# Editing a Nanobody against a Sel1 Repeat Protein, Round by Round

The target is a Sel1 repeat family protein from *Vibrio rotiferianus*.

Target sequence: MEIDDEQPMYCYQQSAKQGHAKAQNNLGNMHHTGKAVNKNDRKAIHLYEQSAPKGIFESQYNVGLLYFLGRGVAKDNLQAYVWIFVSRANGYHDNNRILEKFVKTLPMMN

Starting nanobody, the first reference, numbered sequentially: QVQLQESGGGLVQAGGSLRLSCTASGRTSLIKVMGWFRQAPGKDREFVAAIALYGGTTDNAGSVKGRFTISRDNAKNTVYLQMNSLKPEDTAVYYCAAFVLAPGGRLTRYPYWGQGTQVTVSS

Predicted complex (target, then binder):
Amino acid sequence: MEIDDEQPMYCYQQSAKQGHAKAQNNLGNMHHTGKAVNKNDRKAIHLYEQSAPKGIFESQYNVGLLYFLGRGVAKDNLQAYVWIFVSRANGYHDNNRILEKFVKTLPMMN
Amino acid sequence: QVQLQESGGGLVQAGGSLRLSCTASGRTSLIKVMGWFRQAPGKDREFVAAIALYGGTTDNAGSVKGRFTISRDNAKNTVYLQMNSLKPEDTAVYYCAAFVLAPGGRLTRYPYWGQGTQVTVSS
């Protein structure tokens, strides 16, 4: 069975506006993949960033991935590393091994 | 908003052990990750270990894997670095870092740093 749920976009939008973290993640996925809407990674990461602090590990991973790739936002290794690390701590399996790519790249204060 | 205080550094013989502590104060509920970095004379600051404060997942630099263990006591807002089988190459100032959530779902641009604690390993 595909993960494609043809539920009305309106329902996800209303729930996400109310701050529901799972809906914010799901709406972000729709913008990231272009399901039912045109792809828009700027909009996707905005929604994931609302969801990630609330503990949704898929959103935490996706925030980190988009910062790692510079999709929808400029690349930022601190945001990428920490959010992907946090997502793994919450149970997300990092098949891309992105954490292993961070070496001496974290920004430092003098 | 977040202050970090390291302790536990000192002089130790090669092969010995030492435990560092880092206690966080201030807005500690915003901390997502804490970790340890070190800086030897004439070298850049390098990553040592990190721990997620929820879930407890850790990450270690390859140079210390199997010898150093990071752990936490959330009731005390404290992380620990247990350093075993110490080598003269481990001599450095060890810094605690906190990676803190800012408004808008982003982390602060820079982590918060402690003042550092000296570890010296004699041969």
């Amino acid at each position: 069975m595909e993960i494609d749920d043809e539920q009305p976009m309106y329902c996800y939008q209303q729930s996400a506006k109310q701050g529901h973290a799972k809906a914010q993640n799901n709406l972000g996925n729709m913008h990231h993949t272009g399901k039912a809407v045109n792809k828009n990674d700027r909009k996707a990461i905005h929604l994931y960033e609302q969801s990630a602090p609330k503990g949704i590990f898929e959103s935490q991973y996706n925030v980190g991935l988009l910062y790692f790739l510079g999709r929808g936002v400029a690349k930022d290794n601190l945001q990428a590393y920490v959010w992907i690390f946090v997502s793994r701590a919450n149970g997300y399996h990092d098949n891309n091994r992105i954490l292993e790519k961070f070496v001496k790249t974290l920004p430092m204060m003098n | 908003q977040v202050q970090l205080q390291e302790s536990g550094g000192g002089l130790v013989q090669a092969g010995g052990s030492l435990r560092l502590s880092c206690t966080a104060s201030g807005r500690t509920s915003l901390i997502k990750v804490m970790g340890w970095f070190r800086q030897a004379p004439g070298k850049d600051r390098e990553f040592v270990a990190a721990i997620a404060l929820y879930g407890g997942t850790t990450d270690n630099a390859g140079s210390v894997k199997g010898r150093f263990t990071i752990s936490r006591d959330n009731a005390k807002n404290t992380v620990y670095l247990q350093m075993n089988s110490l080598k003269p190459e481990d001599t450095a100032v060890y810094y605690c870092a906190a990676f803190v959530l800012a408004p808008g779902g982003r982390l602060t641009r820079y982590p918060y740093w402690g003042q550092g604690t000296q570890v010296t390993v004699s041969s």

The structures and binding outcomes below are all computed, not measured, and only experiments could confirm them.

## Round 1: p.Leu101Tyr

The edit p.Leu101Tyr changes a residue in the binder's CDR3. The variant comes out behind the reference in the prediction. In the reference, Leu101 rests against the target's Pro53 and Trp83; with Tyr101, the model no longer settles on a trustworthy placement. An aromatic ring could plausibly suit both target residues, so the old contacts do not explain the result. The reference is unchanged.

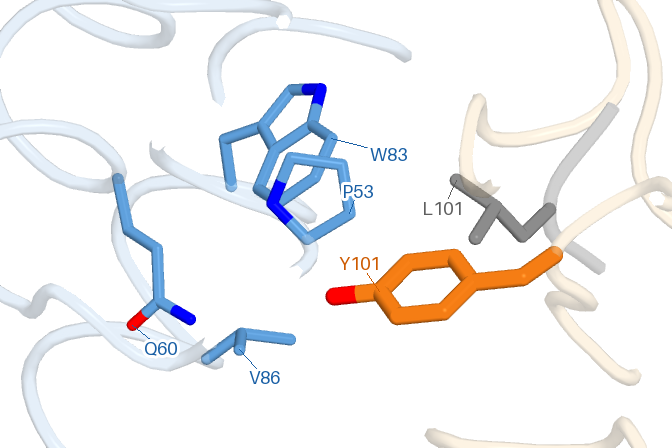
p.Leu101Tyr, with the old side chain in gray, the new one in orange and the target's Pro53, Gln60, Trp83 and Val86 in blue. These views use one predicted model apiece and draw its polar contacts as dashes; a bond that most other predictions lack is treated as absent in the text.

## Round 2: p.Leu30Ser and p.Thr108Leu

This round pairs p.Leu30Ser in CDR1 with p.Thr108Leu in CDR3. Together they come out ahead in the prediction, and both edits carry forward into a new reference. Position 30 has no lasting contact with the target before or after. Position 108 stays loosely near the target's Leu78 and Gln79 either way. Leucine may suit Leu78 better than threonine does, being more hydrophobic, but the contacts hardly change and the round cannot divide the credit.

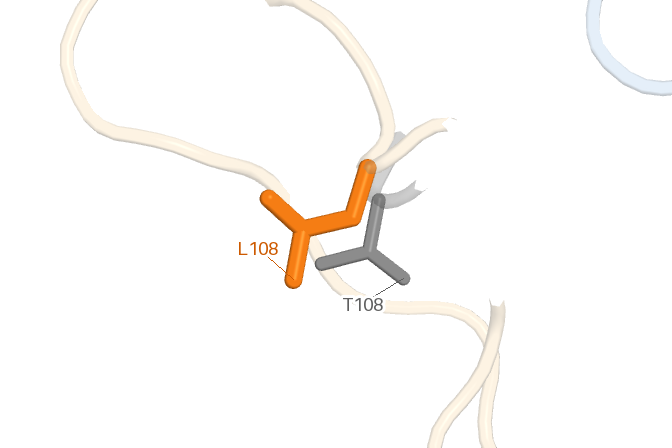
p.Thr108Leu, where no target residue is close enough to be drawn.

## Round 3: p.Leu107Gln

The edit p.Leu107Gln acts on the binder's CDR3. In the prediction, it comes out far behind. Leu107 lies against the target's Gln79, Val82 and Trp83, and its backbone hydrogen-bonds to Gln79. Gln107 keeps only a loose touch on Gln79. Nearby, the binder's Arg106 loses its salt bridge with Glu49 and its hydrogen bond to Tyr67, while Leu101 swaps Pro53 for Val82 and Pro111 gains Leu78. A likely reason is that a polar side chain is a poor match for Val82 and Trp83. Leu107 stays in the reference.

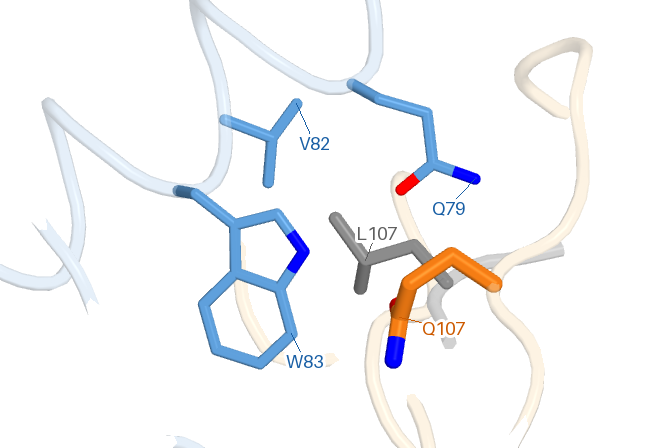
p.Leu107Gln beside the target's Gln79, Val82 and Trp83.

## Round 4: p.Lys32Arg and p.Thr57Val

Here p.Lys32Arg in CDR1 joins p.Thr57Val in CDR2. The pair comes out behind in the prediction, so neither edit is kept. Lys32 only grazes the target's Pro53 and Val86, and Arg32 grazes Val86 alone. Val57 holds the contacts Thr57 makes with Phe85 and Ala89, and adds Arg88. With contacts so well preserved, the interface offers no clear explanation, and the two edits cannot be told apart.

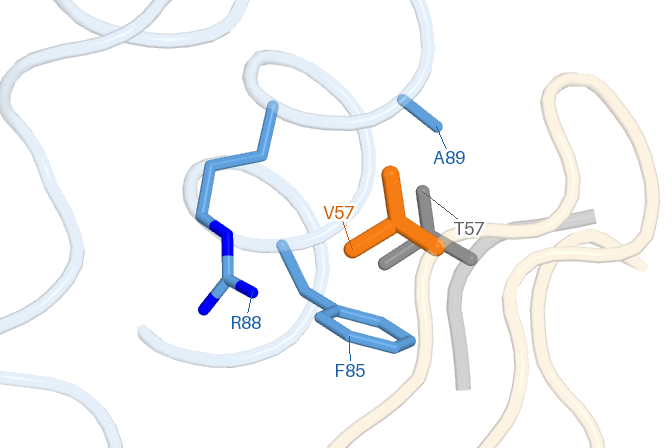
p.Thr57Val beside the target's Phe85, Arg88 and Ala89.

## Round 5: p.Tyr54Ser and p.Leu101Tyr

The edits are p.Tyr54Ser in CDR2 and, again, p.Leu101Tyr in CDR3. Behind the reference is where this variant comes out in the prediction. Tyr54 lies loosely by the target's Ala89 and Asn90; Ser54 reaches only Ala89, perhaps because it is smaller. Tyr101 keeps Trp83 but gives up Pro53. The binder's Phe47 gains a contact with Tyr81, which does not rescue the result. Which edit does the harm is unresolved, and the reference stands.

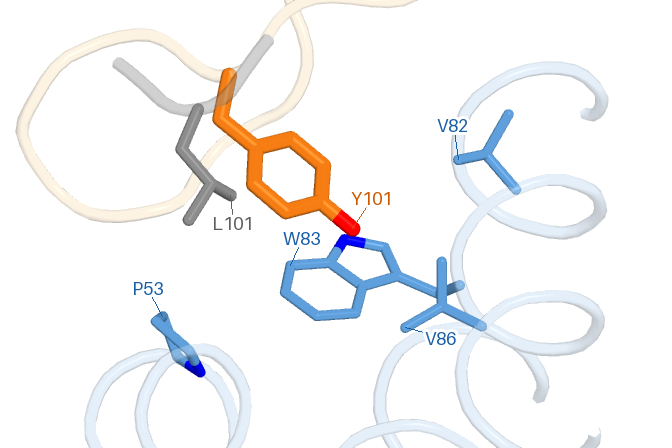
p.Leu101Tyr beside the target's Pro53, Val82, Trp83 and Val86.

## Round 6: p.Leu53Trp and p.Tyr110Leu

This variant combines p.Leu53Trp in CDR2 with p.Tyr110Leu in CDR3. It comes out behind in the prediction and is set aside. Neither Leu53 nor Trp53 has a lasting contact with the target. Tyr110 sits against the target's Pro107, whereas Leu110 leaves it and only brushes Leu78. Losing an aromatic side chain beside a proline may contribute, though the tryptophan could also matter.

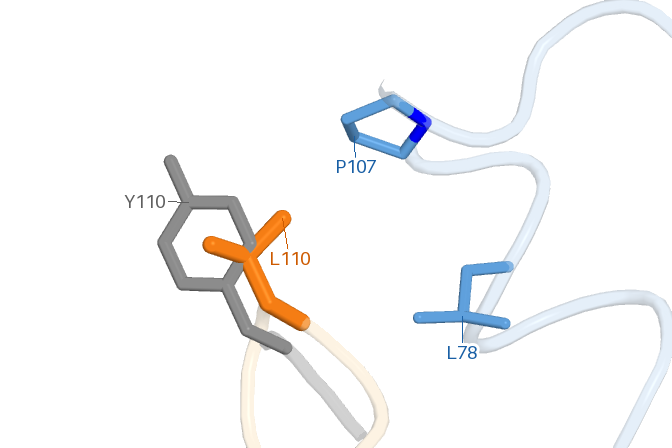
p.Tyr110Leu beside the target's Leu78 and Pro107.

## Round 7: p.Thr58Trp and p.Arg106Tyr

The edits p.Thr58Trp, in CDR2, and p.Arg106Tyr, in CDR3, are made together. The prediction has them come out far behind, with no reliable placement on the target. In the reference, Thr58 lightly touches the target's Phe85, while Arg106 forms a salt bridge with Glu49 and a hydrogen bond to Tyr67. Tyrosine has no positive charge to offer Glu49, a plausible part of the loss, but the bulky Trp58 is not excluded. Both original residues remain.

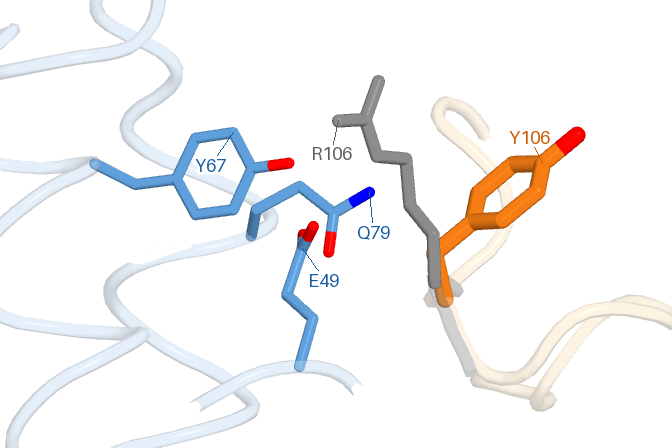
p.Arg106Tyr beside the target's Glu49, Tyr67 and Gln79.

## Round 8: p.Ile51Thr and p.Leu108Tyr

Now p.Ile51Thr in CDR2 is tried with p.Leu108Tyr in CDR3. This design, too, comes out behind in the prediction. Position 51 keeps its slight touch on the target's Phe85, and position 108 still hovers near Leu78 and Gln79. The binder's Thr57 even gains contact with Arg88, including a hydrogen bond from its side chain to that residue's backbone. The contacts therefore do not account for the drop, and the reference keeps Ile51 and Leu108.

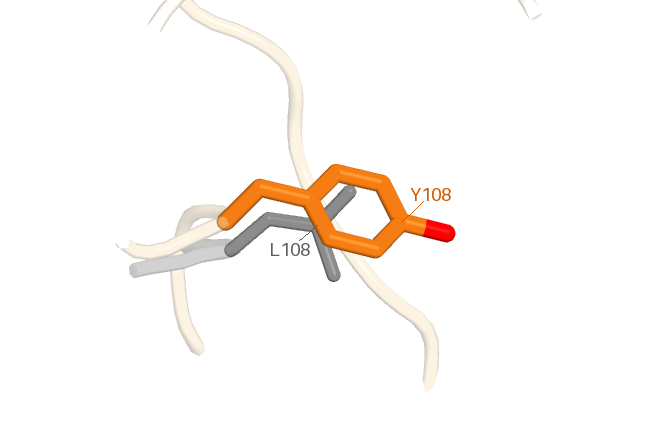
p.Leu108Tyr, where no target residue is close enough to be drawn.

## Round 9: p.Arg106Pro

A single edit, p.Arg106Pro, returns to CDR3. Far behind is where it comes out in the prediction, again without a dependable placement. The reference's Arg106 has its salt bridge with the target's Glu49 and its hydrogen bond to Tyr67. Proline is uncharged and cannot replace that salt bridge, which probably matters here. Because nothing else changes, the loss belongs to this position. Arg106 is retained.

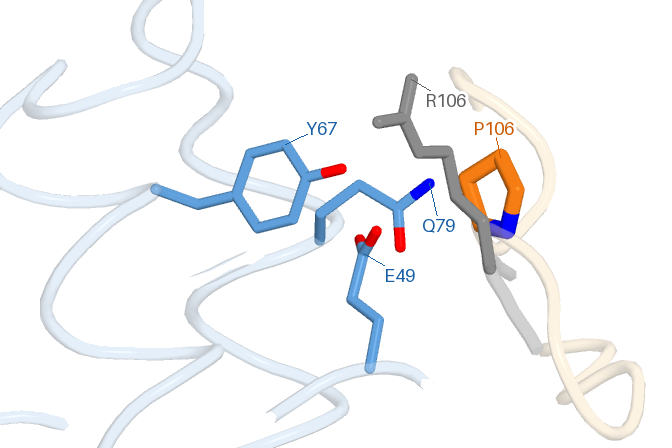
p.Arg106Pro beside the target's Glu49, Tyr67 and Gln79.

## Round 10: p.Val33Asn and p.Ile51Tyr

The round places p.Val33Asn in CDR1 alongside p.Ile51Tyr in CDR2. Predicted binding comes out far behind, and the model finds no convincing pose. Val33 rests on the target's Val82 and Phe85, with Ile51 lightly touching Phe85. Polar asparagine is probably less at home against those hydrophobic residues, but the larger Tyr51 may be just as much to blame. Neither edit enters the reference.

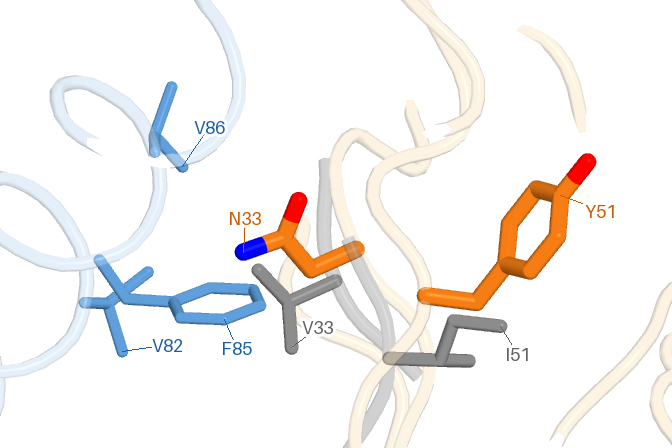
p.Val33Asn and p.Ile51Tyr beside the target's Val82, Phe85 and Val86.

## Round 11: p.Gly55Ser and p.Leu101Tyr

Two edits, p.Gly55Ser in CDR2 and p.Leu101Tyr in CDR3, go in together. The pair comes out ahead in the prediction and becomes part of the reference. Ser55 touches the target's Ala89 as lightly as Gly55 does, and Tyr101 keeps both Pro53 and Trp83.

The binder also shifts on the target. Its Phe37 gains Leu78 and Met108, and its Asp44 gains Pro107; Val33 loses Val82, and Leu107 loses its contacts with Gln79, including the backbone hydrogen bond. Tyr101 falls behind in Rounds 1 and 5, so its effect seems to depend on the rest of the design. How much Ser55 contributes is unknown.

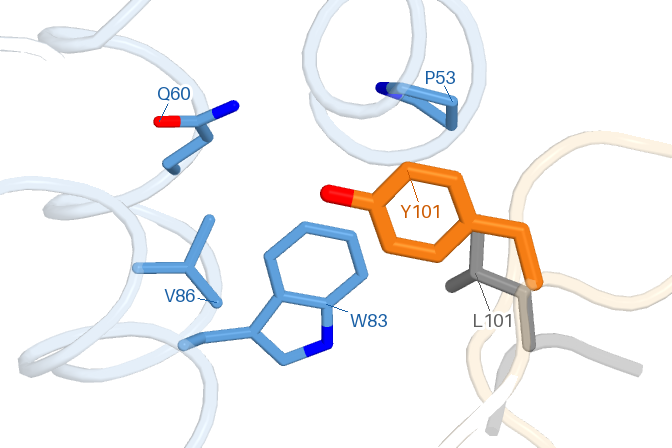
p.Leu101Tyr beside the target's Pro53, Gln60, Trp83 and Val86.

## Round 12: p.Ile51Leu and p.Ala52Leu

Neighboring CDR2 residues change here, through p.Ile51Leu and p.Ala52Leu. The variant comes out far behind in the prediction, and its pose cannot be trusted. Ile51 grazes the target's Phe85, and Ala52 sits directly against it. Leucine is larger than alanine and may crowd that spot, although the change at 51 could share the blame. The reference holds on to Ile51 and Ala52.

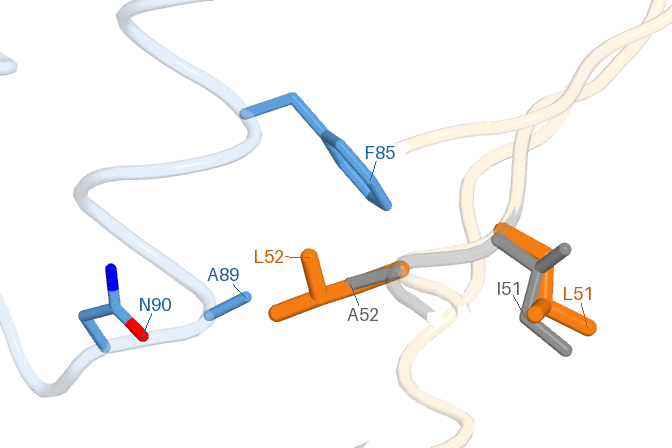
p.Ile51Leu and p.Ala52Leu beside the target's Phe85, Ala89 and Asn90.

## Round 13: p.Asp59Ala

This round makes one CDR2 edit, p.Asp59Ala. It comes out far behind in the prediction, with no firm placement. Asp59 hydrogen-bonds to the target's Tyr81, touches Phe85 and Lys104, and forms salt bridges with Arg97 and Lys104. It also lies near Glu100, a like charge that should be mildly unfavorable. Alanine has no charge with which to hold the basic residues, the likeliest reason for the fall. Asp59 stays.

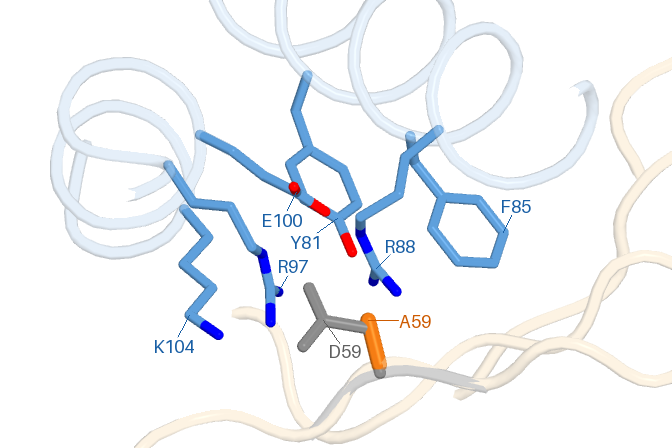
p.Asp59Ala, with the variant laid onto the earlier design's pose, beside the target's Tyr81, Phe85, Arg88, Arg97, Glu100 and Lys104.

## Round 14: p.Phe99Glu and p.Gly104Trp

Both edits, p.Phe99Glu and p.Gly104Trp, lie in CDR3. In the prediction the double variant comes out far behind, and no clear pose emerges. Phe99 sits against the target's Leu78 and Val82, while Gly104 has no lasting contact. A charged glutamate is probably unwelcome beside two hydrophobic residues, but Trp104 may also disturb the loop. The reference does not change.

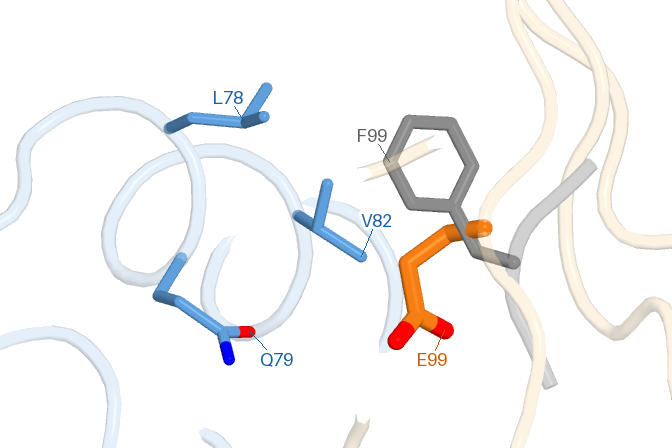
p.Phe99Glu beside the target's Leu78, Gln79 and Val82.

## Round 15: p.Ser55Thr

The edit p.Ser55Thr revisits CDR2. It comes out level with the reference in the prediction. Ser55 and Thr55 both touch the target's Ala89 only lightly. The two side chains are similar in polarity, which fits the lack of change. With nothing gained, Ser55 stays in the reference.

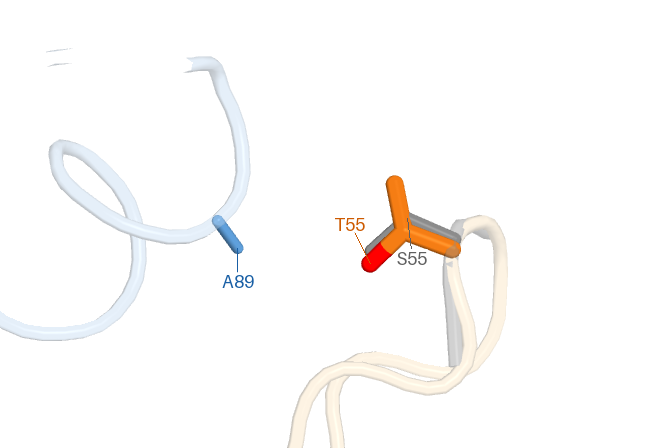
p.Ser55Thr beside the target's Ala89.

## Round 16: p.Ala50Gln and p.Phe99Tyr

Next, p.Ala50Gln in CDR2 accompanies p.Phe99Tyr in CDR3. The two come out far behind in the prediction, and the modelled pose is unreliable. Ala50 lies against the target's Phe85, and Phe99 against Leu78 and Val82. Each edit adds size and polarity at a hydrophobic contact, a plausible cause that does not separate them. Ala50 and Phe99 are kept.

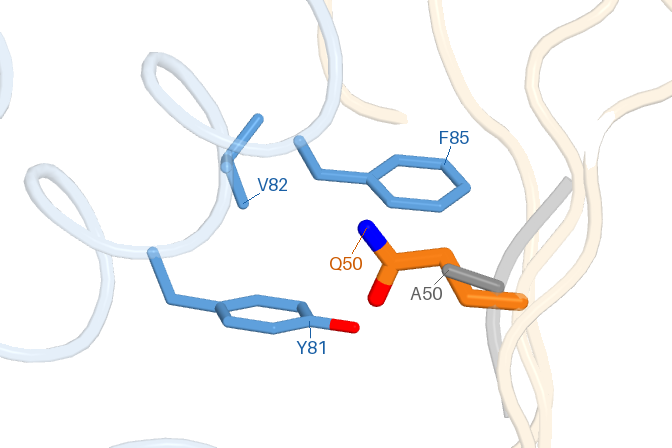
p.Ala50Gln beside the target's Tyr81, Val82 and Phe85.

## Round 17: p.Thr57Ile and p.Tyr101Leu

The edits are p.Thr57Ile in CDR2 and p.Tyr101Leu in CDR3, the latter restoring the starting residue. Set against the reference, the variant comes out far behind in the prediction and loses its dependable pose. Thr57 touches the target's Phe85 and Ala89; Tyr101 touches Pro53 and Trp83. Since Leu101 is tolerated in the starting design, leucine alone is not an obvious culprit, and the contacts do not settle the matter. Thr57 and Tyr101 remain.

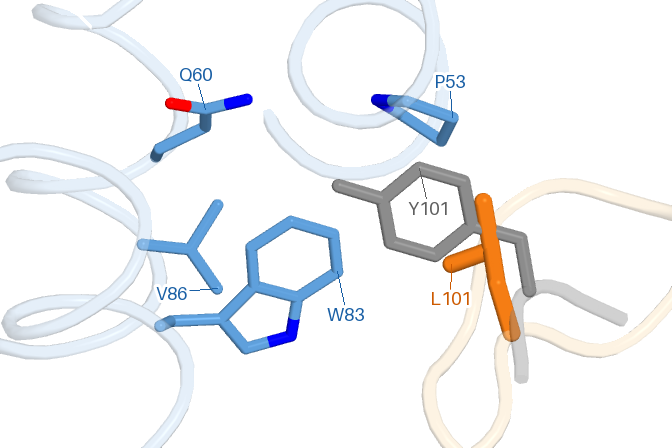
p.Tyr101Leu beside the target's Pro53, Gln60, Trp83 and Val86.

## Round 18: p.Arg109Tyr

One CDR3 edit, p.Arg109Tyr, is made alone. It comes out ahead in the prediction and joins the reference. Arg109 is only loosely near the target's Asp76 and Gln79. Tyr109 lies against Val82, Trp83 and Val86, and its backbone hydrogen-bonds to Gln79. The binder's Leu107 gains Ile45, Tyr48 and Glu49, while Leu108 loses its backbone hydrogen bond to Gln79. An aromatic side chain probably suits this hydrophobic patch better than a charged one.

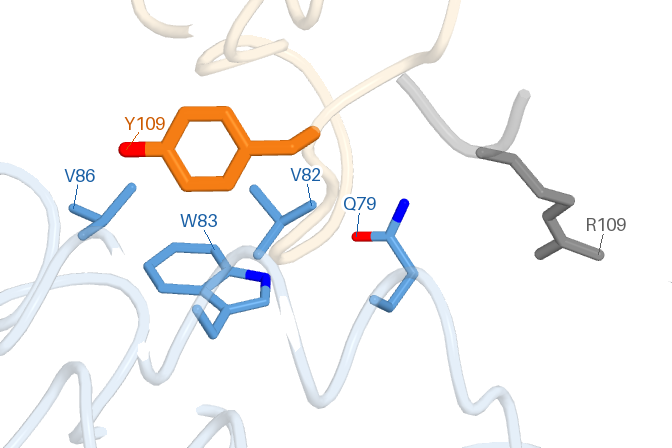
p.Arg109Tyr, with the old binder laid onto the new pose, beside the target's Gln79, Val82, Trp83 and Val86.

## Round 19: p.Asp59Ser and p.Leu108Gln

This round joins p.Asp59Ser in CDR2 to p.Leu108Gln in CDR3. The result comes out far behind in the prediction. Ser59 keeps the hydrogen bond to the target's Tyr81 and the contact with Phe85, but loses Lys104 and the salt bridges with Arg88, Arg97 and Lys104. Gln108 still touches Gln79. Elsewhere, the binder's Asp44, Arg45 and Phe47 lose contacts with Pro107, Met108 and Lys104, respectively, while Leu107 gains a backbone hydrogen bond to Trp83. The missing negative charge is a likely factor, though Gln108 may add to the loss. Neither edit is adopted.

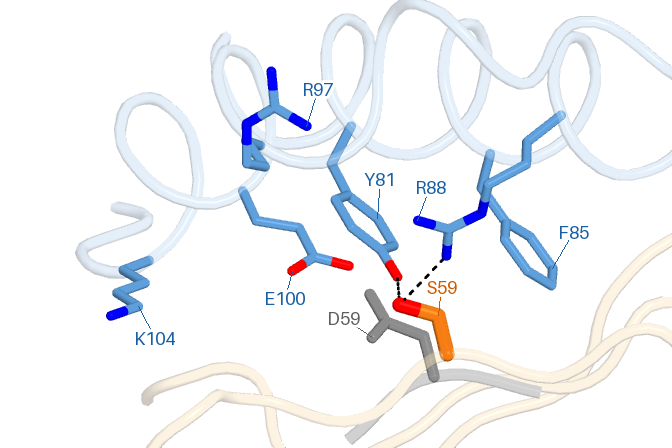
p.Asp59Ser beside the target's Tyr81, Phe85, Arg88, Arg97, Glu100 and Lys104.

## The Final Design

The best design is the reference from Round 18, carrying p.Leu30Ser, p.Gly55Ser, p.Leu101Tyr, p.Thr108Leu and p.Arg109Tyr. It comes out far ahead of the starting nanobody in the prediction, with a confidently modelled interface.

Final nanobody: QVQLQESGGGLVQAGGSLRLSCTASGRTSSIKVMGWFRQAPGKDREFVAAIALYSGTTDNAGSVKGRFTISRDNAKNTVYLQMNSLKPEDTAVYYCAAFVYAPGGRLLYYPYWGQGTQVTVSS

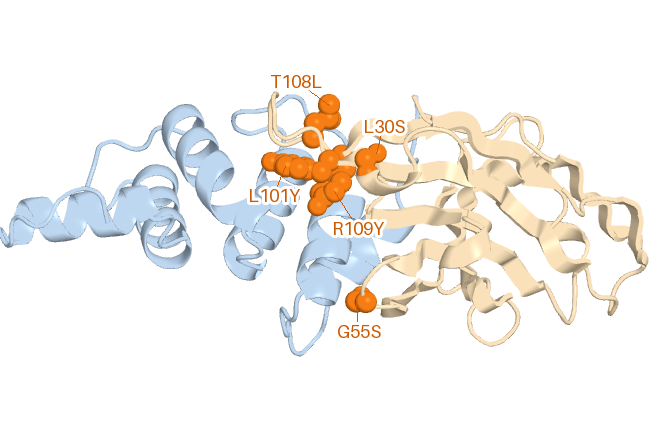
The whole final complex, with the target in pale blue, the binder in pale orange and the side chains that differ from the start as orange spheres.

## What This Target Wants from a Binder

The predictions favor a hydrophobic CDR3 set against the target's helices. Leucine at 107 and tyrosine at 109 have the clearest support, since each is tested by a single edit. Phenylalanine at 99 also looks valuable, but both of its replacements come with a second edit. Tyrosine at 101 is favored only in the right surroundings.

In CDR2, the predictions favor an acid at 59, facing the target's Arg88, Arg97 and Lys104. Removing it alone is costly, and serine does not rescue it in a paired test. Small alanines at 50 and 52 seem to suit Phe85, as does a hydrophobic valine at 33 in CDR1, though these lessons also rest on paired edits. Position 55 accepts serine or threonine equally.

Arginine at 106 is worth keeping: proline alone is strongly disfavored there. Its salt bridge with Glu49 is absent from the final design's main contacts, however, so its role may have changed.

The things to avoid, then, are polar replacements at 107, loss of the negative charge at 59 and, more tentatively, added bulk at 50 or 52.